Scientist: The target is Immunity protein 22 from Pseudomonas: MGLIKSVSIWVANTNWEESTLREVMNPAYSEDGDFLGSEFTNAFSLGFVDDDSIEADKVKLTKSLSEAIDGFSYDVDIFADIKQKNISSPIHEIDTLALVYDYKFSGAPLTNSIRHKQFFFLGNFEYRE

The starting design is a 74-residue minibinder: MEVSLYVLIISAQDRARRLLYRFDRGRLTLEQINSDFDEILRKIRLYELQPLTEEDREVIEEIREFIREFRRRN

Computed backbone of the complex, before any changes:
């Protein structure tokens, strides 16, 4: 029996290349080693998030949350919880996801723009390790 | 605010487990997951430059054994 943890999920339709997403997710550090954040973590005021806790990727453009989430860690648990909570996508089509594992986002802000593309917080969901 | 070394070590362990999950689901090639495991091991070597508690050392060994076992099977 594993531990129950939370993952926070954002969705977007960016039409970006993978390299652009990688730049957006890449954390910066000062010369003294202080975490300065990434464009993503700063847009949602996440504070320090260990890069090891993040999965972000481009997916085939889809209207379906299940198709979008398929292939991410603990995707079966996550989608089951999305269905239990009756969550629908805030956008028509998704081609980009960002997941922060072992994290529970406050929900503020619900949306923000990164390089002129809107990212939407989908919710916090449970998974069993 | 200061993040403890133990939290970073646990995060690395959790990432290793997620990588295996994705590999088992056919989402990573053998080359891709081993590259990511090498990155985890490099970060662990950096963490070992700091004073470690016994709990830190126990989790680090679990991570190394996890990766060694994966590589033996594949």
């Amino acid at each position: 029996m594993g531990l129950i943890k939370s993952v926070s999920i954002w969705v977007a339709n960016t039409n970006w290349e993978e390299s652009t997403l990688r730049e957006v997710m890449n954390p910066a550090y000062s010369e003294d080693g202080d975490f300065l954040g990434s464009e993503f973590t700063n847009a949602f005021s996440l504070g320090f998030v260990d890069d090891d806790s993040i999965e972000a990727d481009k997916v085939k453009l889809t209207k379906s949350l299940s198709e979008a989430i398929d292939g991410f860690s603990y995707d079966v648990d996550i989608f089951a919880d999305i269905k239990q909570k009756n969550i629908s996508s805030p956008i028509h089509e998704i081609d980009t996801l960002a997941l922060v594992y072992d994290y529970k986002f406050s929900g503020a802000p619900l949306t923000n723009s990164i390089r002129h593309k809107q990212f939407f917080f989908l919710g916090n969901f449970e998974y069993r390790e | 605010m200061e993040v403890s070394l133990y939290v970073l070590i646990i995060s690395a362990q959790d990432r290793a487990r997620r990588l295996l999950y994705r590999f088992d689901r056919g989402r990573l090639t053998l080359e891709q997951i081993n590259s990511d495991f090498d990155e985890i091991l490099r970060k662990i070597r950096l963490y070992e430059l700091q004073p470690l508690t016994e709990e830190d050392r126990e989790v680090i060994e679990e991570i190394r054994e996890f990766i060694r076992e994966f590589r033996r099977r594949n």

What does the site look like?

Colleague: It is largely acidic. The target presents Asp50, Asp52, Glu55, Asp70, Asp75 and Glu129, along with Lys5 and the rings of Phe48, Tyr74 and Tyr101. The binder lays its arginine-rich first helix across this surface, with further contacts from the flanking loops and second helix. All structures and binding effects here are computed, not measured.

Scientist: Each mutant is compared with the best design so far, the template. Tell me plainly whether K43Y, in the binder's second helix, helps or harms binding.

Colleague: It harms predicted binding. Lys43 forms salt bridges with target Asp50 and Asp52, while tyrosine finds no lasting partner. Binder Leu8 also loses its packing against target Phe48 and Asp50. The positive charge probably matters beside these acids.

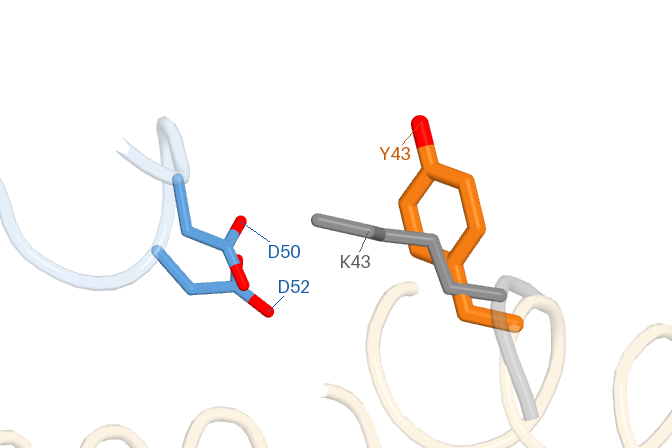
K43Y is shown with the old side chain in gray, the new one in orange, and target Asp50 and Asp52 in blue. Here and below, any dashes link polar atoms that lie close in one sampled model; the text follows the consensus of the predictions, so the two can differ.

Scientist: Does the mutant with A12E, Y21A and K43A lose affinity?

Colleague: Yes, predicted affinity falls sharply, and no reliable complex emerges. In the template, Tyr21 on the first helix rests against target Ser73 and Tyr74 and hydrogen-bonds to Asp75. The swaps remove that ring and the Lys43 charge, and put an acid near target Asp52. Any of them could be responsible.

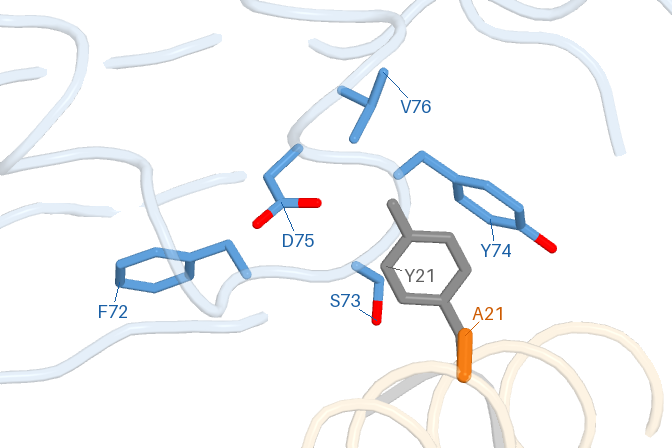
Y21A is overlaid on the template's pose, beside target Ser73, Tyr74 and Asp75.

Scientist: Is V3L, in the binder's opening loop, worse at binding than the template?

Colleague: No, it is predicted to be about equivalent. Valine and leucine both lean on target Phe48, so the extra carbon seems to add little. The template keeps valine.

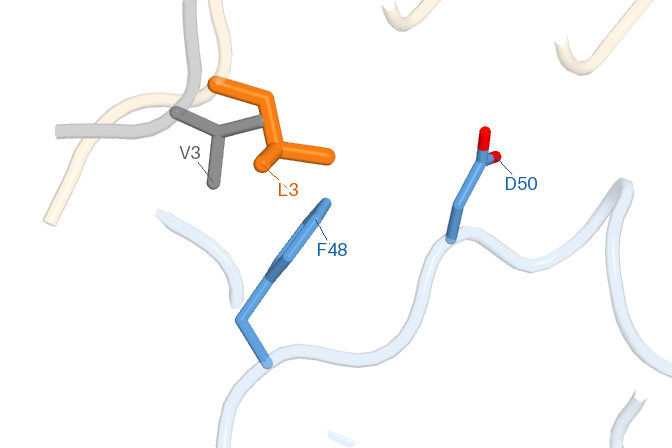
V3L is shown with target Phe48 and Asp50.

Scientist: Do A12D, R22Y and R25N, all in the first helix, help or harm?

Colleague: They harm modelled binding greatly, leaving the binder's placement uncertain. Template Arg22 hydrogen-bonds to the backbone of target Gly71, and binder Arg25 pairs with target Asp70 and Asp75. Removing both arginines while adding an acid plausibly suits this negative surface poorly.

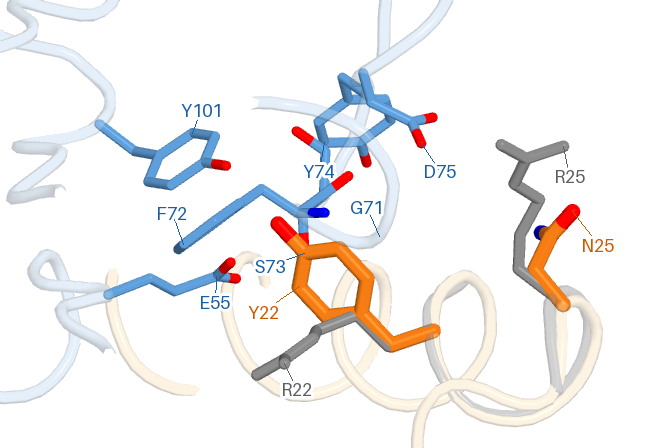
R22Y and R25N are overlaid on the template's pose, near target Gly71, Ser73 and Asp75.

Scientist: Does R25L alone lose affinity?

Colleague: Yes, a loss is predicted. Leucine lies against target Gly71 but gives up the salt bridges to Asp70 and Asp75. Nonpolar contact apparently cannot replace charge pairing here.

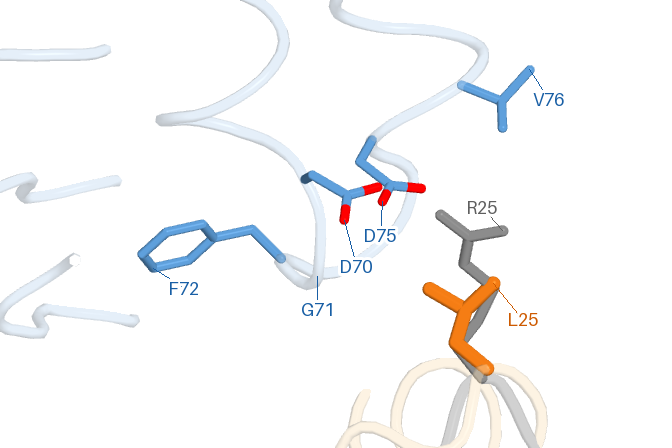
R25L is shown with target Asp70, Gly71 and Asp75.

Scientist: Is A12L worse at binding than the template?

Colleague: No, it is predicted to be better. Alanine only grazes target Asp52, whereas leucine reaches far enough to pack against it. That added surface may explain the gain, even though binder Leu8 loses contact with target Asp50. This mutant becomes the template.

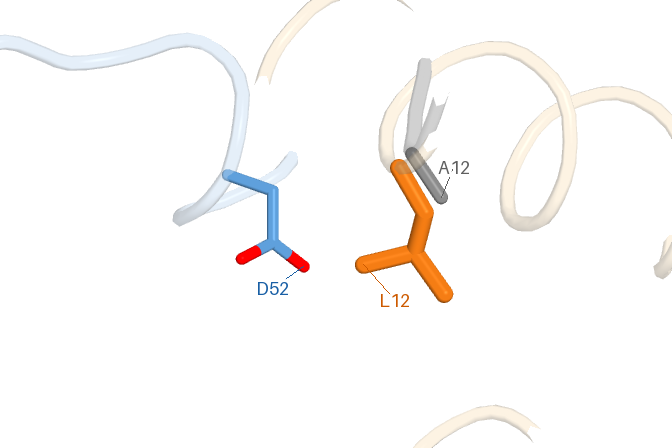
A12L is shown with target Asp52.

Scientist: Tell me whether R15K, R17Y, R18N and R25L, along the first helix, help or harm.

Colleague: They do severe harm in the prediction, which finds no dependable arrangement. In the template, binder Arg15, Arg17 and Arg18 form salt bridges with target Asp52, Glu129 and Glu55, respectively. Arg18 also hydrogen-bonds to the target's Asp52 backbone and nestles against its Ser53, Ser73, Tyr74 and Tyr101. R25L is unfavorable alone, but the other swaps' shares cannot be separated.

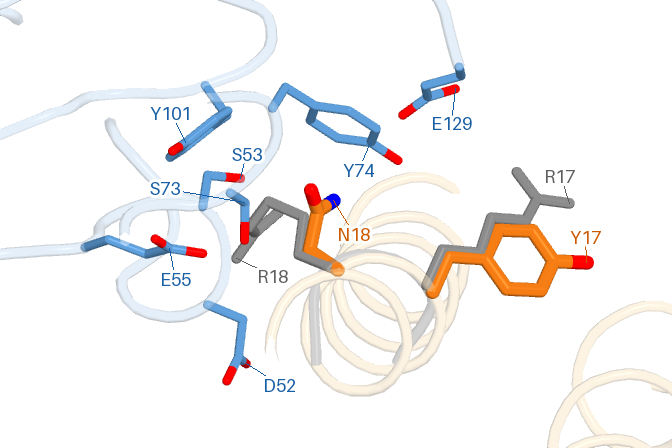
R18N and R17Y are overlaid on the template's pose, near target Asp52, Glu55, Tyr74 and Glu129.

Scientist: Does L12N lose affinity?

Colleague: Yes, computed affinity drops. Asparagine only brushes target Asp52, and binder Lys43 stops packing against that residue too. Since asparagine is close to leucine in size, the position seems to favor nonpolar bulk, even beside an acid.

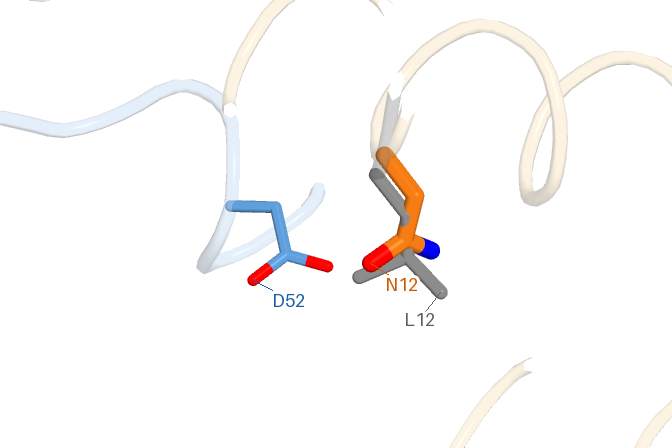
L12N is shown with target Asp52.

Scientist: Is the mutant with V3F, R17E and R27Q worse than the template?

Colleague: Yes, its predicted binding is far worse, with no trustworthy pose. R17E puts an acid where arginine pairs with target Glu129. R27Q, in the loop after the first helix, removes the charge that meets target Asp70, and V3F adds bulk by target Phe48. The charge changes are plausible causes, but neither is isolated.

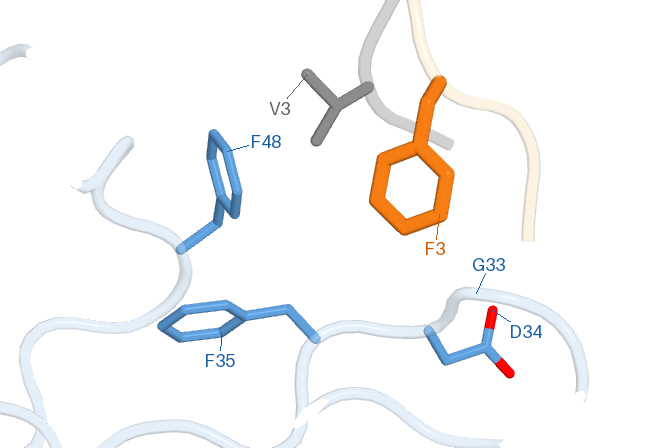
V3F is overlaid on the template's pose, near target Asp34, Phe35 and Phe48.

Scientist: Does D14Y, in the first helix, help or harm?

Colleague: It harms expected binding. Asp14 forms a salt bridge with target Lys5, though it sits near the like charges of target Asp102 and Glu129. Tyrosine hydrogen-bonds to Lys5 and lies against Lys5 and Glu129. Perhaps the lost bridge or the ring's bulk outweighs the relief from repulsion.

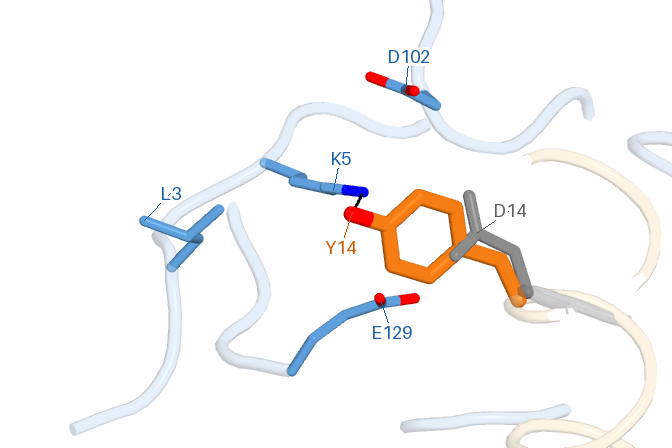
D14Y is shown with target Lys5, Asp102 and Glu129.

Scientist: Does combining S11T, L12A, R18P and R73E lose affinity?

Colleague: Yes, the predicted loss is large, and the binder has no clear placement. Proline removes Arg18's well-connected side chain and may distort the first helix, making it a likely suspect. But the mutant also gives up Leu12 and alters Ser11, which hydrogen-bonds to target Asp50 and Ser53. Binder Arg73, in the third helix, has no stable target contact to lose.

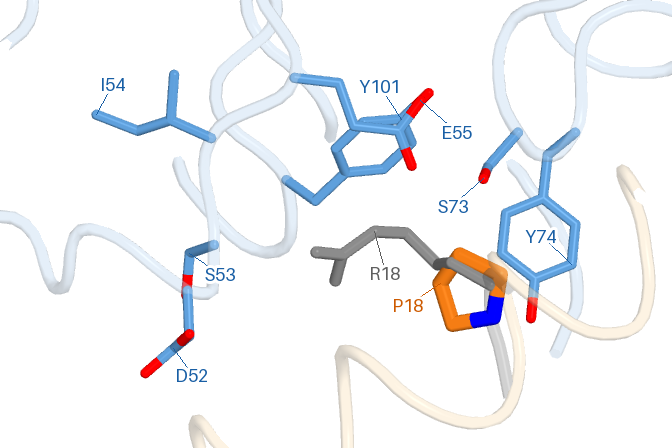
R18P is overlaid on the template's pose, among target Asp52, Glu55, Tyr74 and Tyr101.

Scientist: Is the mutant with V3L, S11P, R17Q and R27K a worse binder than the template?

Colleague: Yes, it is modelled as worse. Pro11 lacks serine's hydrogen bonds, Gln17 loses the bridge to target Glu129, and Lys27 touches target Gly71 without pairing with Asp70. Binder Leu3 and Leu8 both come away from target Phe48. Binder Arg18 and Tyr21 pick up some new packing, apparently too little to compensate.

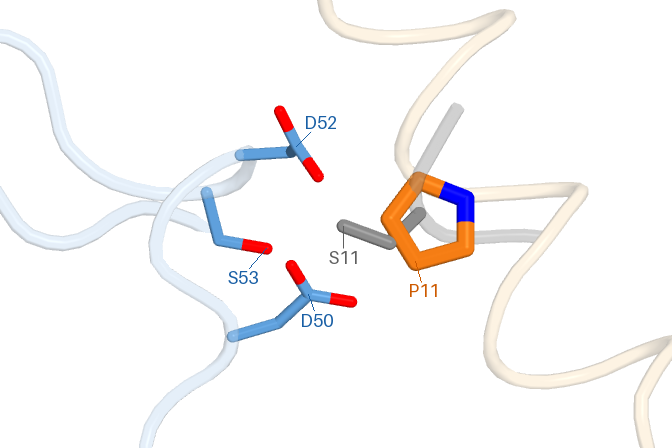
S11P is shown with target Asp50, Asp52 and Ser53.

Scientist: Tell me plainly whether S11L, R18K and R25M help or harm.

Colleague: They harm predicted binding badly, and no convincing complex results. The binder loses Ser11's hydroxyl and Arg25's charge. Lys18 stays positive but lacks arginine's flat, hydrogen-bonding guanidinium group. That shape may matter, though this combination cannot establish it.

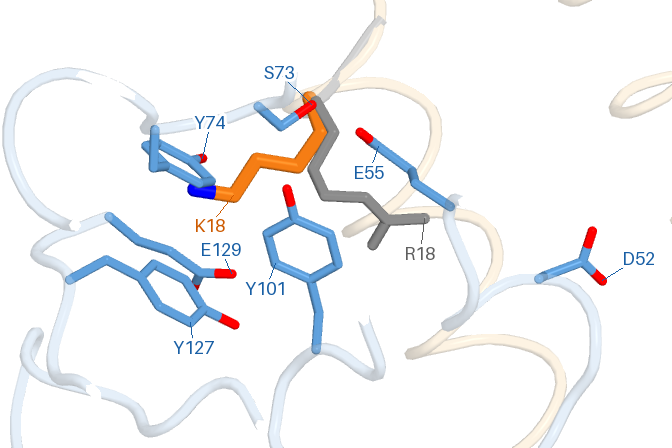
R18K is overlaid on the template's pose, among target Asp52, Glu55, Tyr74 and Tyr101.

Scientist: Does the mutant with L12A, R25K and K43E lose affinity?

Colleague: Yes, a great deal in the prediction, with its pose unresolved. K43E sets a negative charge where lysine pairs with target Asp52, and L12A trims the side chain covering that same residue. Both could hurt, so we cannot tell whether lysine can stand in for Arg25.

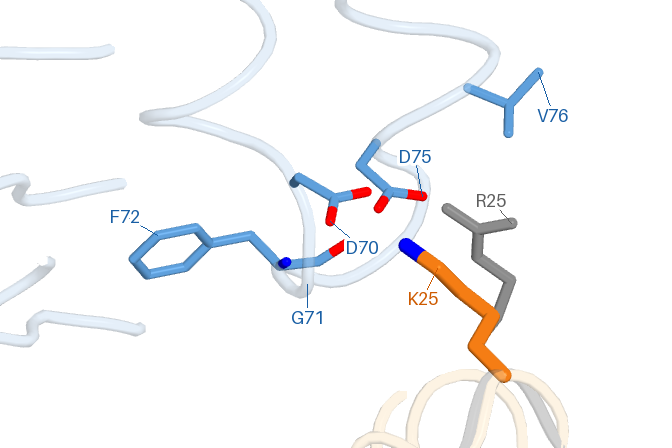
R25K is overlaid on the template's pose, near target Asp70 and Asp75.

Scientist: Is the first-helix mutant with S11T, R17K and L19A worse than the template?

Colleague: No, it is predicted to bind better, and it becomes the template. Thr11 trades serine's hydrogen bonds for packing against target Asp50, Asp52 and Ser53. Lys17 loses the bridge to target Glu129 and only skims Tyr74, while binder position 19 has no steady contact before or after. Threonine's methyl group may improve the fit, but the contacts don't settle the cause.

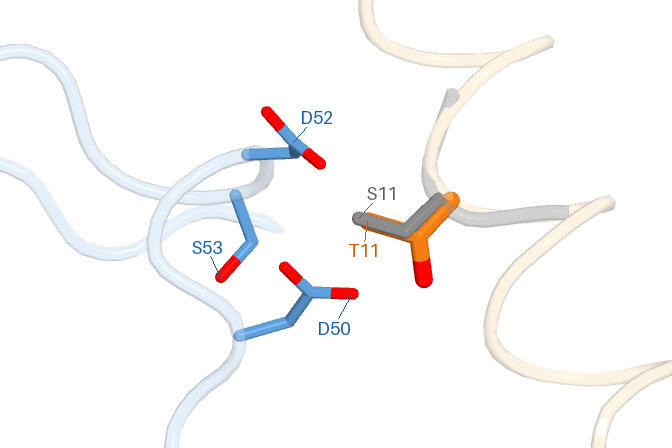
S11T is shown with target Asp50, Asp52 and Ser53.

Scientist: Do V3P, I9L, I10T and D14S help or harm?

Colleague: They help predicted binding, and all are kept. Ser14 hydrogen-bonds to target Lys5 and Glu129 without aspartate's repulsion or tyrosine's bulk, and binder Lys17 now forms a salt bridge with Glu129. Pro3 maintains contact with target Phe48, while positions 9 and 10 in the first helix still have no steady target partner. On the other hand, binder Glu2 comes near the like charge of target Asp34, and Thr11 leaves target Ser53. The changes around Glu129 could explain the gain, but the credit belongs to the group.

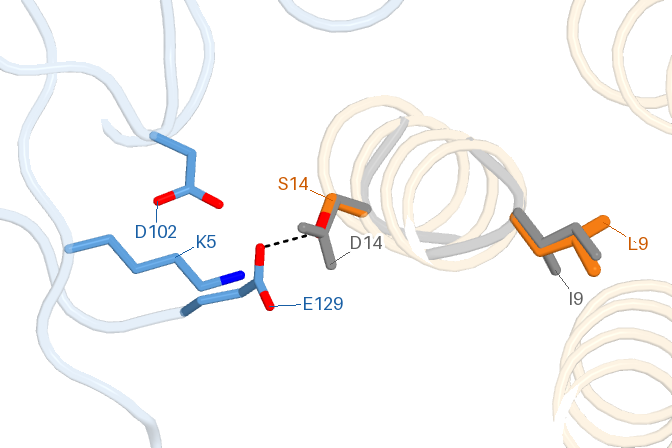
D14S and I9L are shown with target Lys5, Asp102 and Glu129.

Scientist: Which design is best overall?

Colleague: That last mutant, which is predicted to bind far better than the start and has a confidently modelled interface. It carries V3P, I9L, I10T, S11T, A12L, D14S, R17K and L19A: MEPSLYVLLTTLQSRAKRALYRFDRGRLTLEQINSDFDEILRKIRLYELQPLTEEDREVIEEIREFIREFRRRN

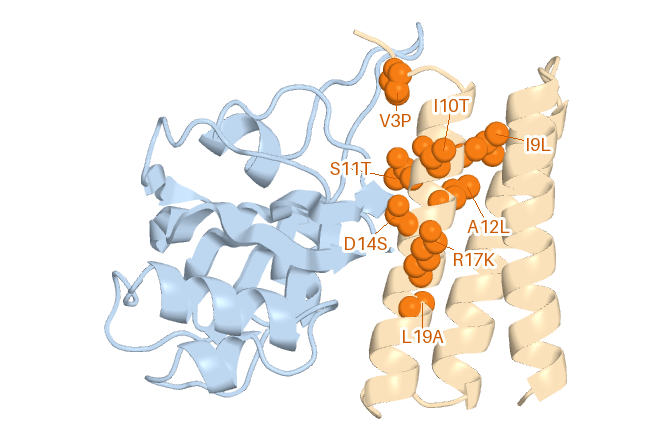
The final complex shows the target in pale blue and the binder in pale orange, with side chains that differ from the start as orange spheres.

Scientist: So what does this target want from a binder?

Colleague: The predictions favor positive side chains facing its acids. Binder Arg15 and Lys43 meet target Asp52, Lys17 meets target Glu129, Arg18 meets target Glu55, and Arg25 and Arg27 meet target Asp70, with Arg25 also reaching Asp75. Single swaps support the charges at 25 and 43 most directly. Binder Arg18, Tyr21 and Arg22 add packing and hydrogen bonds along the target's Gly71 to Val76 stretch.

Elsewhere on the binder, they favor leucine's nonpolar bulk at 12 and accept a modest nonpolar residue at 3. Small hydroxyl-bearing residues at 11 and 14 look suitable, though that evidence comes from combined swaps. They disfavor tyrosine at 14, and combinations that strip interface arginines, add acids opposite the target's own, or put proline within the first helix.